The target is a proteic killer suppression protein from Bradyrhizobium, possibly a single domain of it. The binding site is a partly helical surface with adjoining loops, and the binder is a helical miniprotein of 83 residues. All structures and binding outcomes below come from prediction, and none has been measured.

Target sequence: MIRNFKGKFAEPILQGRRVPKGFPANLAKVARRKLIMVDAATFLEALNSPPGNRLEALRGDLAGKHSIRINDQWRVVFRWTDAGPEDVEMIDYH

Starting binder: MSEGERERVRRDFIRNVLTKVKGIIARGESLIDEAEELKEKYRNDPEKYAEKLIEYTNEFIGAARIYIREIEELIEDFRRKMQ

Here is the predicted structure of the unmutated complex.
């Protein structure tokens, strides 16, 4: 289960609350599904499925984190730990 | 076990089970959306569409079986702790 969040978007969207300004409201339903998958996952590799997740290990300033796809522009980014996903946030990743 | 510990064990059990059930539902909803995308991608190749849908459905079945086993384990562990 998710240990903590970063940014303004992920926690309200997972909880089904009003979509914060700056996140596309039309993506909220898909984003919530992706966050639920991260919250439910027992192993990092479980997030390889479904294939549309496009699970990816990130590099550079985000080294040590992973992402799954919301659409071509937005991703859920997180650090996977033995205690669960940490620093879960949604990033505009054009 | 103290009353506070029993309450915490009960709360954690409920949250963990519902998280796994939500996980199954979210994966099923995503399968439906991805199947619609496959249908458009392979609209001129119905045999390839069916092949991909079987592949994605089998991945969903595999994931769901794992979550079901985890839920069964949570129920068993809860029964042991509370008895």

On the target, helices present the basic Arg33 and Lys34, the nonpolar Ile36, Met37, Ala40 and Ala46, and the Pro51–Gly52–Asn53 stretch. Loops contribute Met1, Thr42, Phe43, Ser49 and Pro50. Binder positions 15 to 34 lie in its first helix, and 56 to 70 in its second. Each variant is made from, and compared with, the working design, meaning the best so far.

## Variant 1

Arg27Thr + Tyr67Ile is predicted to be tolerated, and the starting binder stays in place. Threonine gives up the arginine's hydrogen bonds to the backbone of target Ala46 and Ser49, while Ile67 loses the packing on target Ala40. New packing by binder Ser30, Glu34 and Glu70 may compensate.

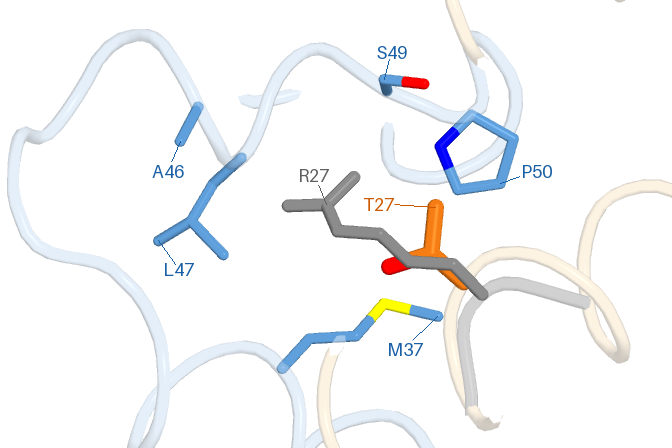
Arg27Thr near target Met37, Ala46, Ser49 and Pro50, with the old side chain gray, the new one orange and target residues blue. Here and below, any dashes link polar atoms that lie close in one sampled model; the discussion ignores those that don't recur across predictions.

## Variant 2

With Ser30Glu + Ala63Ile, the modelled interface improves greatly, and this becomes the working design. Binder Ser30 only grazes the target, whereas glutamate forms salt bridges with target Arg33 and Lys34 and packs against Arg33, Met37 and Pro50. Ile63 reaches target Ala46, where alanine made no stable contact. Both longer side chains plausibly fill unused space, although their contributions cannot be separated.

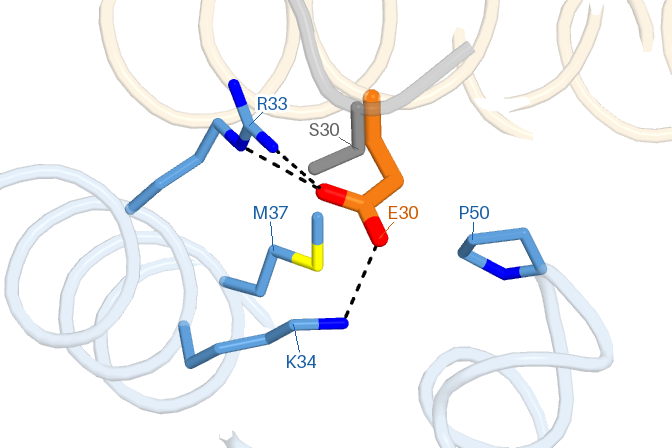
Ser30Glu beside target Arg33, Lys34, Met37 and Pro50.

## Variant 3

Tyr56Arg + Tyr67His leaves predicted binding about level and is not retained. Arg56 keeps the packing on target Pro51, extends it to Pro50 and hydrogen-bonds to Ser49. His67 rests on target Ala40 as tyrosine did. Binder Lys20 loses its hydrogen bond to target Thr42, possibly offsetting the gains.

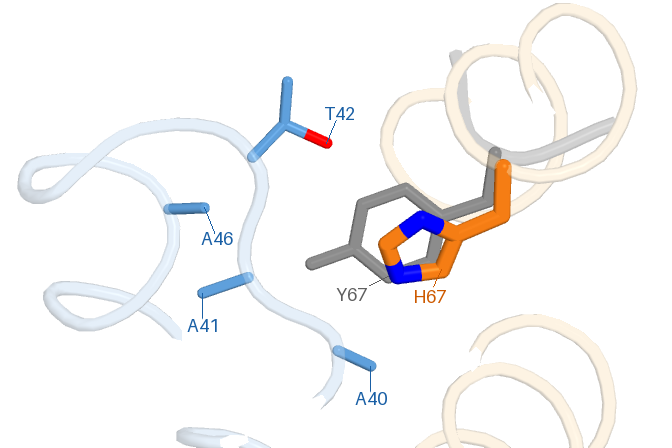
Tyr67His with target Ala40, Ala41, Thr42 and Ala46.

## Variant 4

Glu59Gly + Tyr67His is computed to be favorable, and both mutations enter the working design. Glycine forfeits the glutamate's hydrogen bond to target Ser49, and His67 preserves the contact with target Ala40. These contacts do not explain the gain. Since His67 also appeared in the neutral variant 3, position 59 may be responsible, but neither mutation is tested alone.

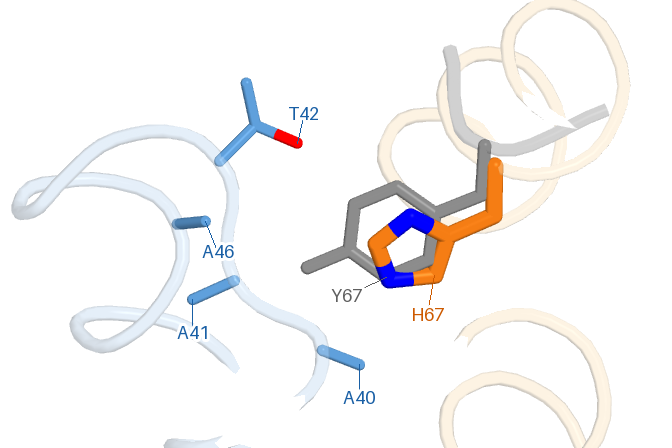
Tyr67His next to target Ala40, Thr42 and Ala46.

## Variant 5

Asn16Ser + Glu34Gln is expected to leave affinity essentially unchanged and is set aside. Either residue at binder position 16 merely brushes target Met1. Gln34 maintains the packing on target Pro50 and the hydrogen bond to the Gly52 backbone, and adds one to Asn53. A neutral amide thus appears able to replace the carboxylate.

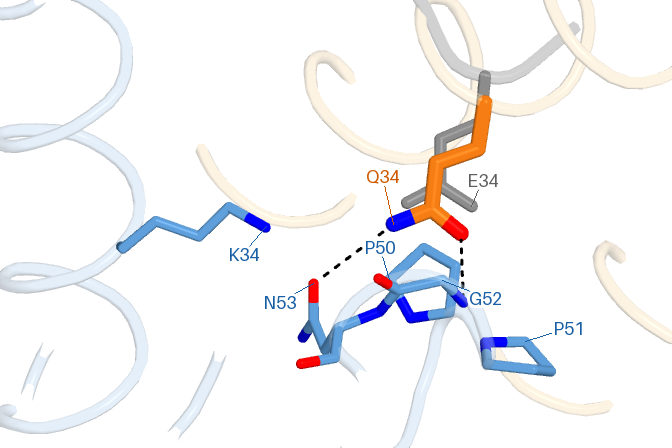
Glu34Gln among target Pro50, Pro51, Gly52 and Asn53.

## Variant 6

The Glu30Leu + His67Phe variant is predicted to bind worse and is dropped. Leucine packs on target Arg33, Lys34 and Met37, but loses the salt bridges and the Pro50 contact. Phe67 still lies on target Ala40, while binder Lys20 loses its bond to target Thr42. The cost could arise at either mutated position.

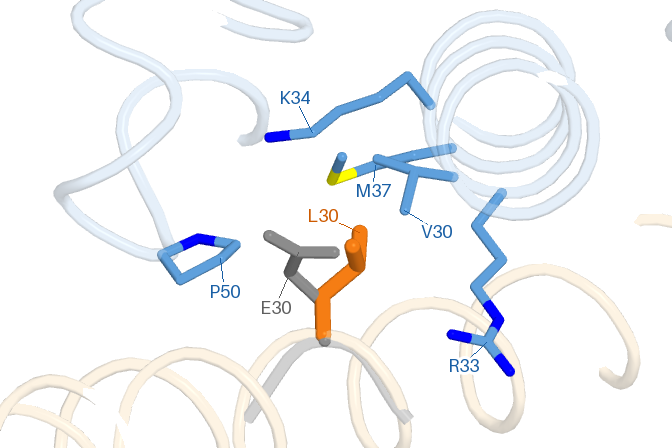
Glu30Leu facing target Arg33, Lys34, Met37 and Pro50.

## Variant 7

Glu34Asp + Gly59Lys is computed to be neutral, so the working design stands. The shorter aspartate loses the hydrogen bond to the target Gly52 backbone and hardly reaches Pro50. Lys59 only skims target Ser49 and Pro51. The Gly52 bond seems dispensable in this setting.

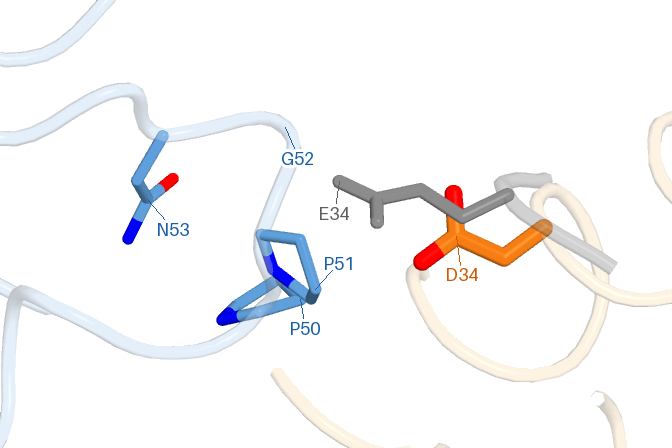
Glu34Asp near target Pro50, Gly52 and Asn53.

## Variant 8

Asn16Asp + Arg27Val + Glu30Gln is predicted to be tolerated but is not carried forward. Asp16 remains peripheral, and Val27 trades the arginine's contacts for packing on target Pro50. Gln30 replaces the salt bridges with a hydrogen bond to target Arg33 while still covering Met37 and Pro50. Charge at position 30 appears optional, although binder Glu29 may compensate by pairing with target Arg33.

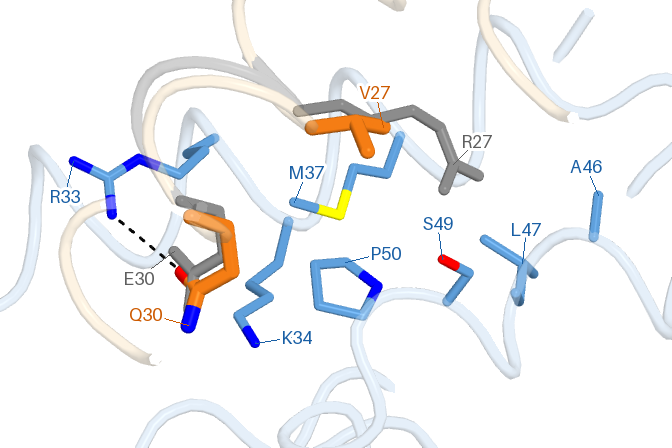
Glu30Gln and Arg27Val with target Arg33, Lys34, Met37, Ser49 and Pro50.

## Variant 9

Under Leu18Thr + Glu30Asp + Gly59Gln, the modelled interface deteriorates, and the variant is discarded. Asp30 keeps both salt bridges but no longer packs on target Pro50, and binder Glu34 loses its bond to target Gly52. Gln59 gains contacts with target Ser49 and Pro51. Shorter reach at position 30 may be the cause, though Thr18, which lacks stable target contact, could disturb the binder's own packing.

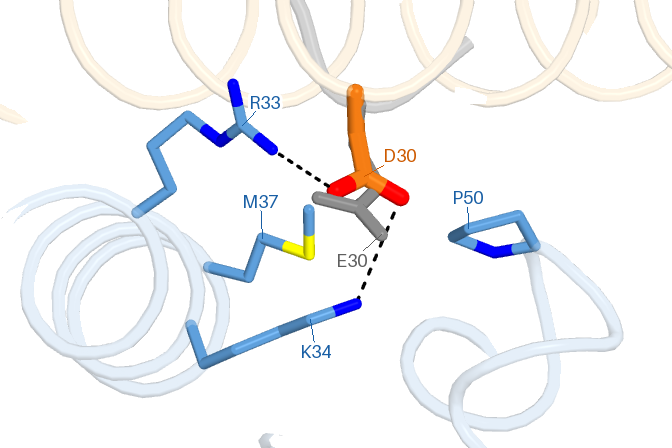
Glu30Asp beside target Arg33, Lys34, Met37 and Pro50.

## Variant 10

Lys20Gln + Arg27Lys is expected to reduce affinity sharply and is not kept. Lys27 reproduces the arginine's contacts, and Gln20 still bonds to the target Ala40 backbone. However, binder positions 20 and 70 both lose their hydrogen bonds to target Thr42. Losing the Lys20 bond was tolerated in variants 3 and 5, so the double loss may be what matters.

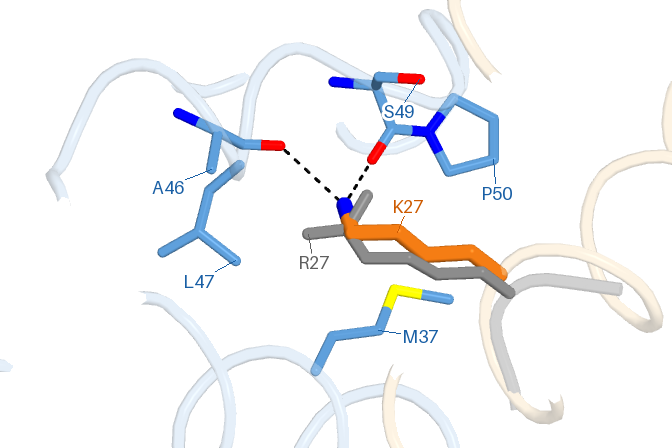
Arg27Lys near target Met37, Ala46 and Ser49.

## Variant 11

Ala26Ser + Glu34Gln + Glu70Phe is predicted to be highly damaging and is rejected. No reliable binding pose emerges, so only the former contacts offer clues. Serine puts a hydroxyl where alanine packed on target Arg33 and Ile36, and Phe70 cannot supply the side-chain hydrogen bond to target Thr42. Gln34, tolerated earlier, is the least likely cause.

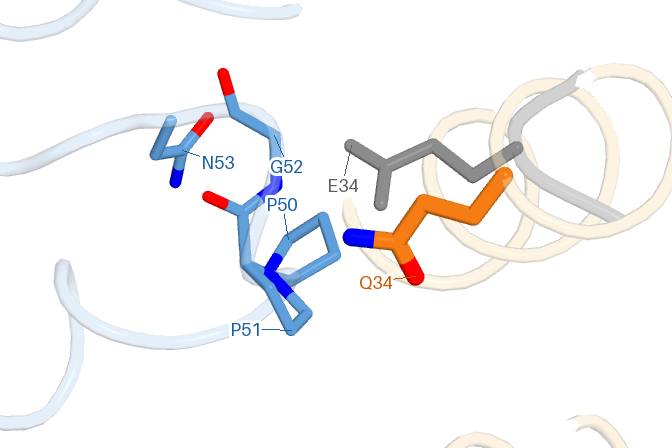
Glu34Gln laid onto the working design's pose, with target Pro50, Gly52 and Asn53.

## Variant 12

Arg15Ala + Glu29Tyr + Tyr56Phe is computed to be strongly unfavorable, and the working design is unchanged. The binder's placement becomes uncertain. The original residues packed on target Met1, Arg33 and Pro51, respectively. Shortening position 15 or replacing the acid beside target Arg33 seems more disruptive than removing a tyrosine hydroxyl.

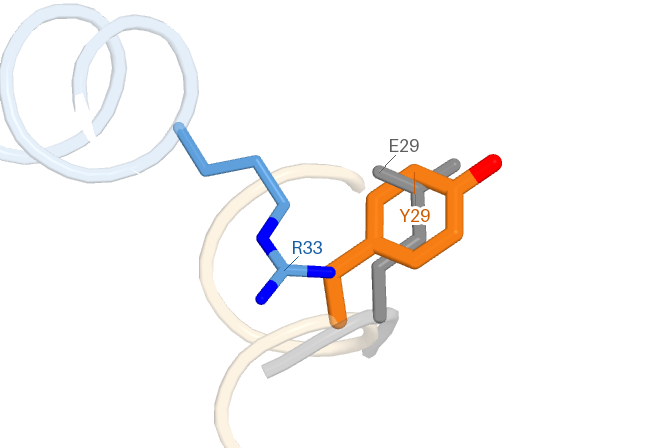
Glu29Tyr superposed on the working design's pose beside target Arg33.

## Variant 13

Predicted binding is much worse for Asp33Ala + Tyr56Leu, which is not adopted. The model finds no convincing complex. Alanine cannot form the salt bridge from binder Asp33 to target Arg33, and leucine removes the ring lying on target Pro51. Because position 56 accepted arginine, the salt bridge is the likelier loss, though this is unproven.

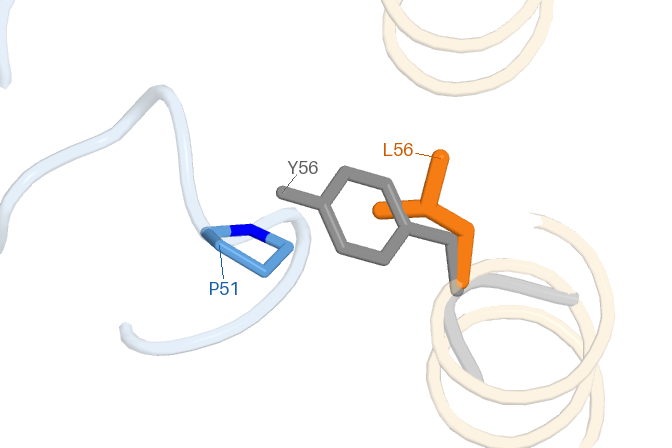
Tyr56Leu overlaid on the working design's pose near target Pro51.

## Variant 14

The modelled interface deteriorates severely with Glu29Gln + Glu34Ile, and neither mutation is retained. No dependable pose remains. Gln29 removes a negative charge beside target Arg33, while Ile34 puts a branched, nonpolar group where glutamate bonded to the target Gly52 backbone. Weaker charge complementarity or poor fit could be responsible.

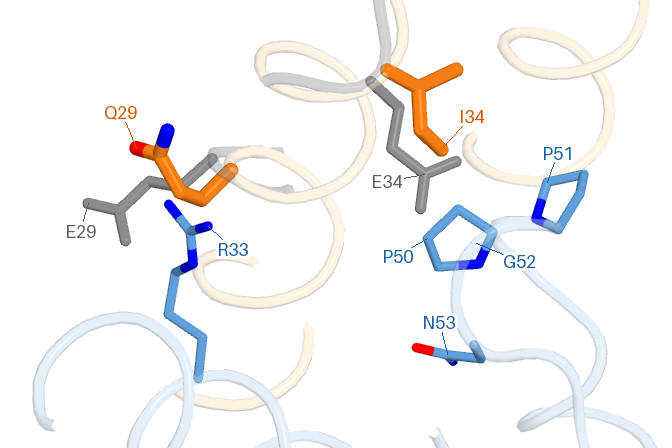
Glu34Ile and Glu29Gln on the working design's pose, with target Arg33, Pro50 and Gly52.

## Variant 15

Lys20Glu + Glu29Lys + Ile63Leu is expected to reduce affinity greatly and is discarded. The binding mode is unresolved. Glu20 cannot donate the lysine's hydrogen bonds to target Ala40 and Thr42, and Lys29 would bring a like charge toward target Arg33. Leu63 also reshapes the group packed on target Ala46, so several causes are possible.

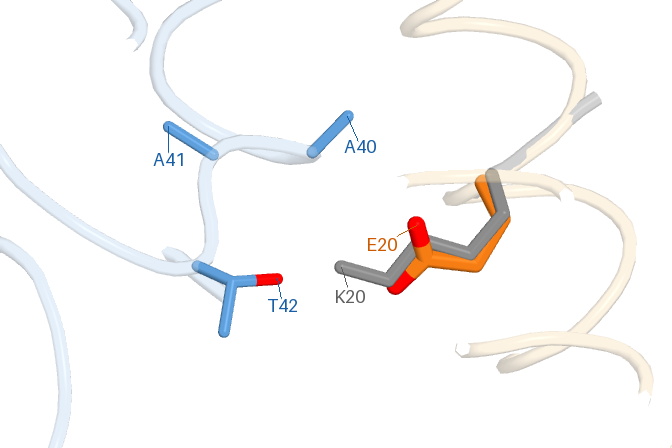
Lys20Glu placed on the working design's pose near target Ala40, Ala41 and Thr42.

## Variant 16

Thr19Ile + Arg27His + Glu30Leu is predicted to be advantageous and becomes the working design. Ile19 meets the same target residues, Met1, Asp39 and Ala40, with a more hydrophobic side chain. His27 packs on target Met37, Ser49 and Pro50 and hydrogen-bonds to Ser49. Leu30 covers target Arg33, Lys34, Met37 and, unlike in variant 6, Pro50. Binder Glu29 gains a salt bridge to target Arg33. Together, these changes may outweigh the salt bridges lost at position 30.

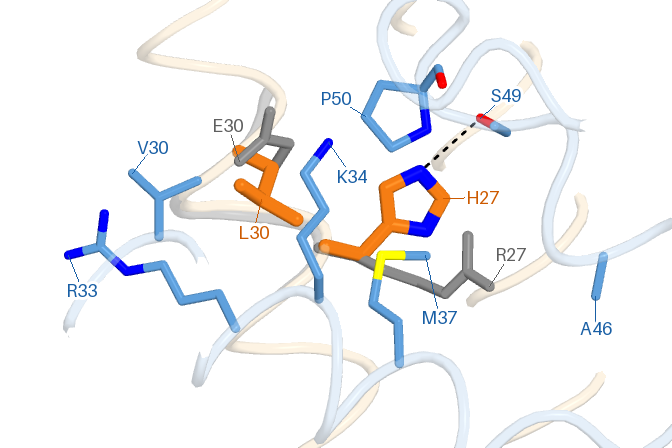
Glu30Leu and Arg27His with target Arg33, Lys34, Met37, Ser49 and Pro50.

## Variant 17

Glu29Lys + Phe60Val + Glu70Asn is predicted to bind far worse and is dropped. No trustworthy pose is obtained. Lys29 reverses the charge that paired with target Arg33, and the shorter Asn70 may not reach target Thr42. Binder Phe60 scarcely touched target Ser49, so valine might instead weaken the binder's own core.

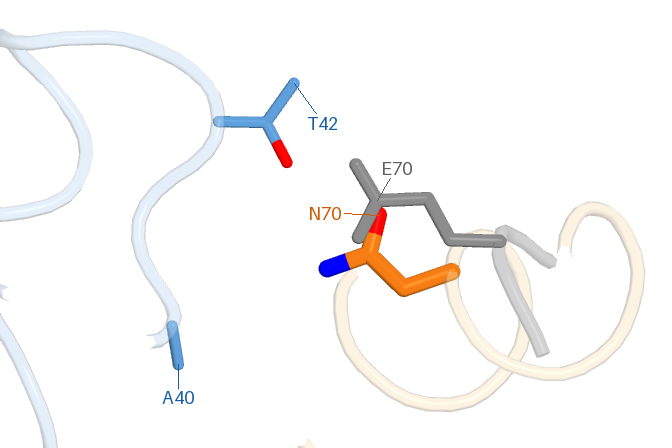
Glu70Asn laid onto the working design's pose near target Ala40 and Thr42.

## Variant 18

Gly23Leu + His27Val is computed to be very unfavorable, leaving the working design intact. The complex cannot be modelled with confidence. Binder Gly23 sits close to target Ile36, Met37 and Ala40, where leucine may lack room. Val27 removes the side-chain bond to target Ser49, but its tolerance in variant 8 points more toward crowding at position 23.

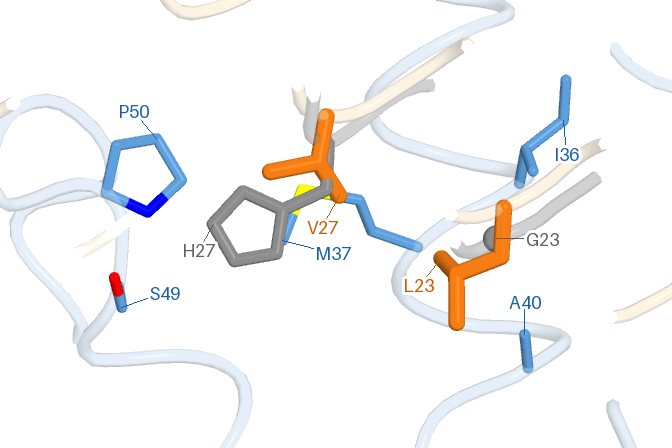
His27Val and Gly23Leu with target Ile36, Met37, Ala40, Ser49 and Pro50.

## Variant 19

His27Ile + Leu30Glu is predicted to be strongly damaging and is not kept. Ile27 contacts only target Met37, abandoning Ser49 and Pro50. Glu30 restores its salt bridges to target Arg33 and Lys34, but binder Glu29 and Ala26 lose their salt bridge and packing, respectively, with Arg33. The best residue at position 30 seems to depend on its neighbors.

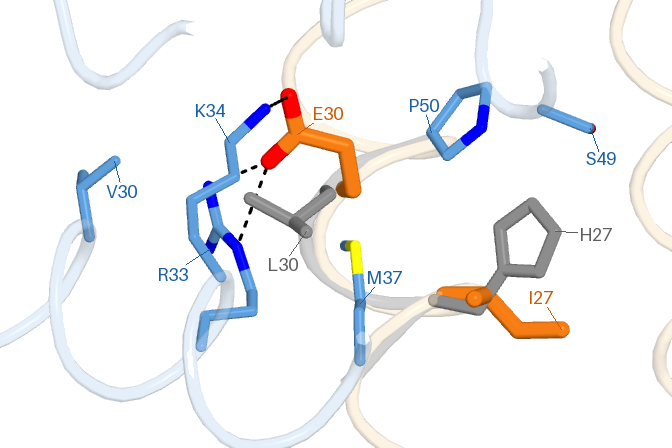
Leu30Glu and His27Ile among target Arg33, Lys34, Met37, Ser49 and Pro50.

## Final design and target preferences

Variant 16 is the best design overall, with a confidently modelled interface and far better predicted binding than the start. It carries Thr19Ile + Arg27His + Ser30Leu + Glu59Gly + Ala63Ile + Tyr67His.

Final binder: MSEGERERVRRDFIRNVLIKVKGIIAHGELLIDEAEELKEKYRNDPEKYAEKLIEYTNGFIGIARIHIREIEELIEDFRRKMQ

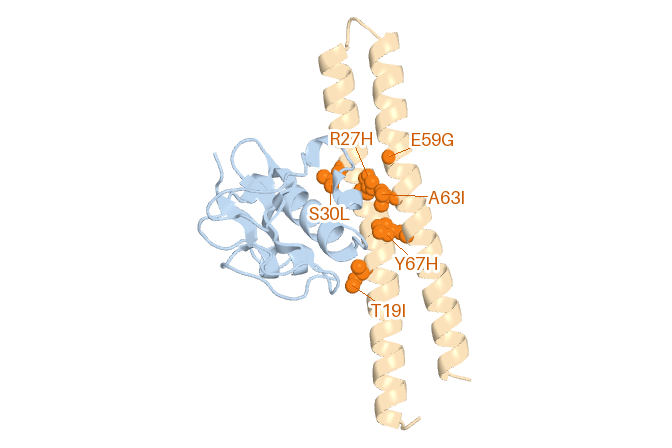
The final complex, with the target pale blue, the binder pale orange and side chains that differ from the start as orange spheres.

The predictions favor a binder that packs across target Met37 and Pro50 while placing acids around target Arg33. Every variant combines mutations, so individual preferences remain inferences. Binder position 30 suits a side chain long enough to span this patch: glutamate, glutamine or, alongside His27 and Ile19, leucine. Binder Glu29 and Asp33 supply the negative charge, and all variants altering either are predicted to bind much worse.

Elsewhere on the binder, the models favor isoleucine at 19 against target Met1 and Ala40, and at 63 and 66 against target Ala46 and Phe43. Binder Lys20 and Glu70 provide hydrogen bonds to target Thr42, while Arg15, Tyr56 and His67 cover target Met1, Pro51 and Ala40. Small residues suit binder positions 23 and 26, a polar one suits 34, and 59 needs no side chain.

The predictions argue against bulk at binder position 23, lysine at 29, side chains at 30 that miss target Pro50, and leaving target Thr42 without a hydrogen-bond partner.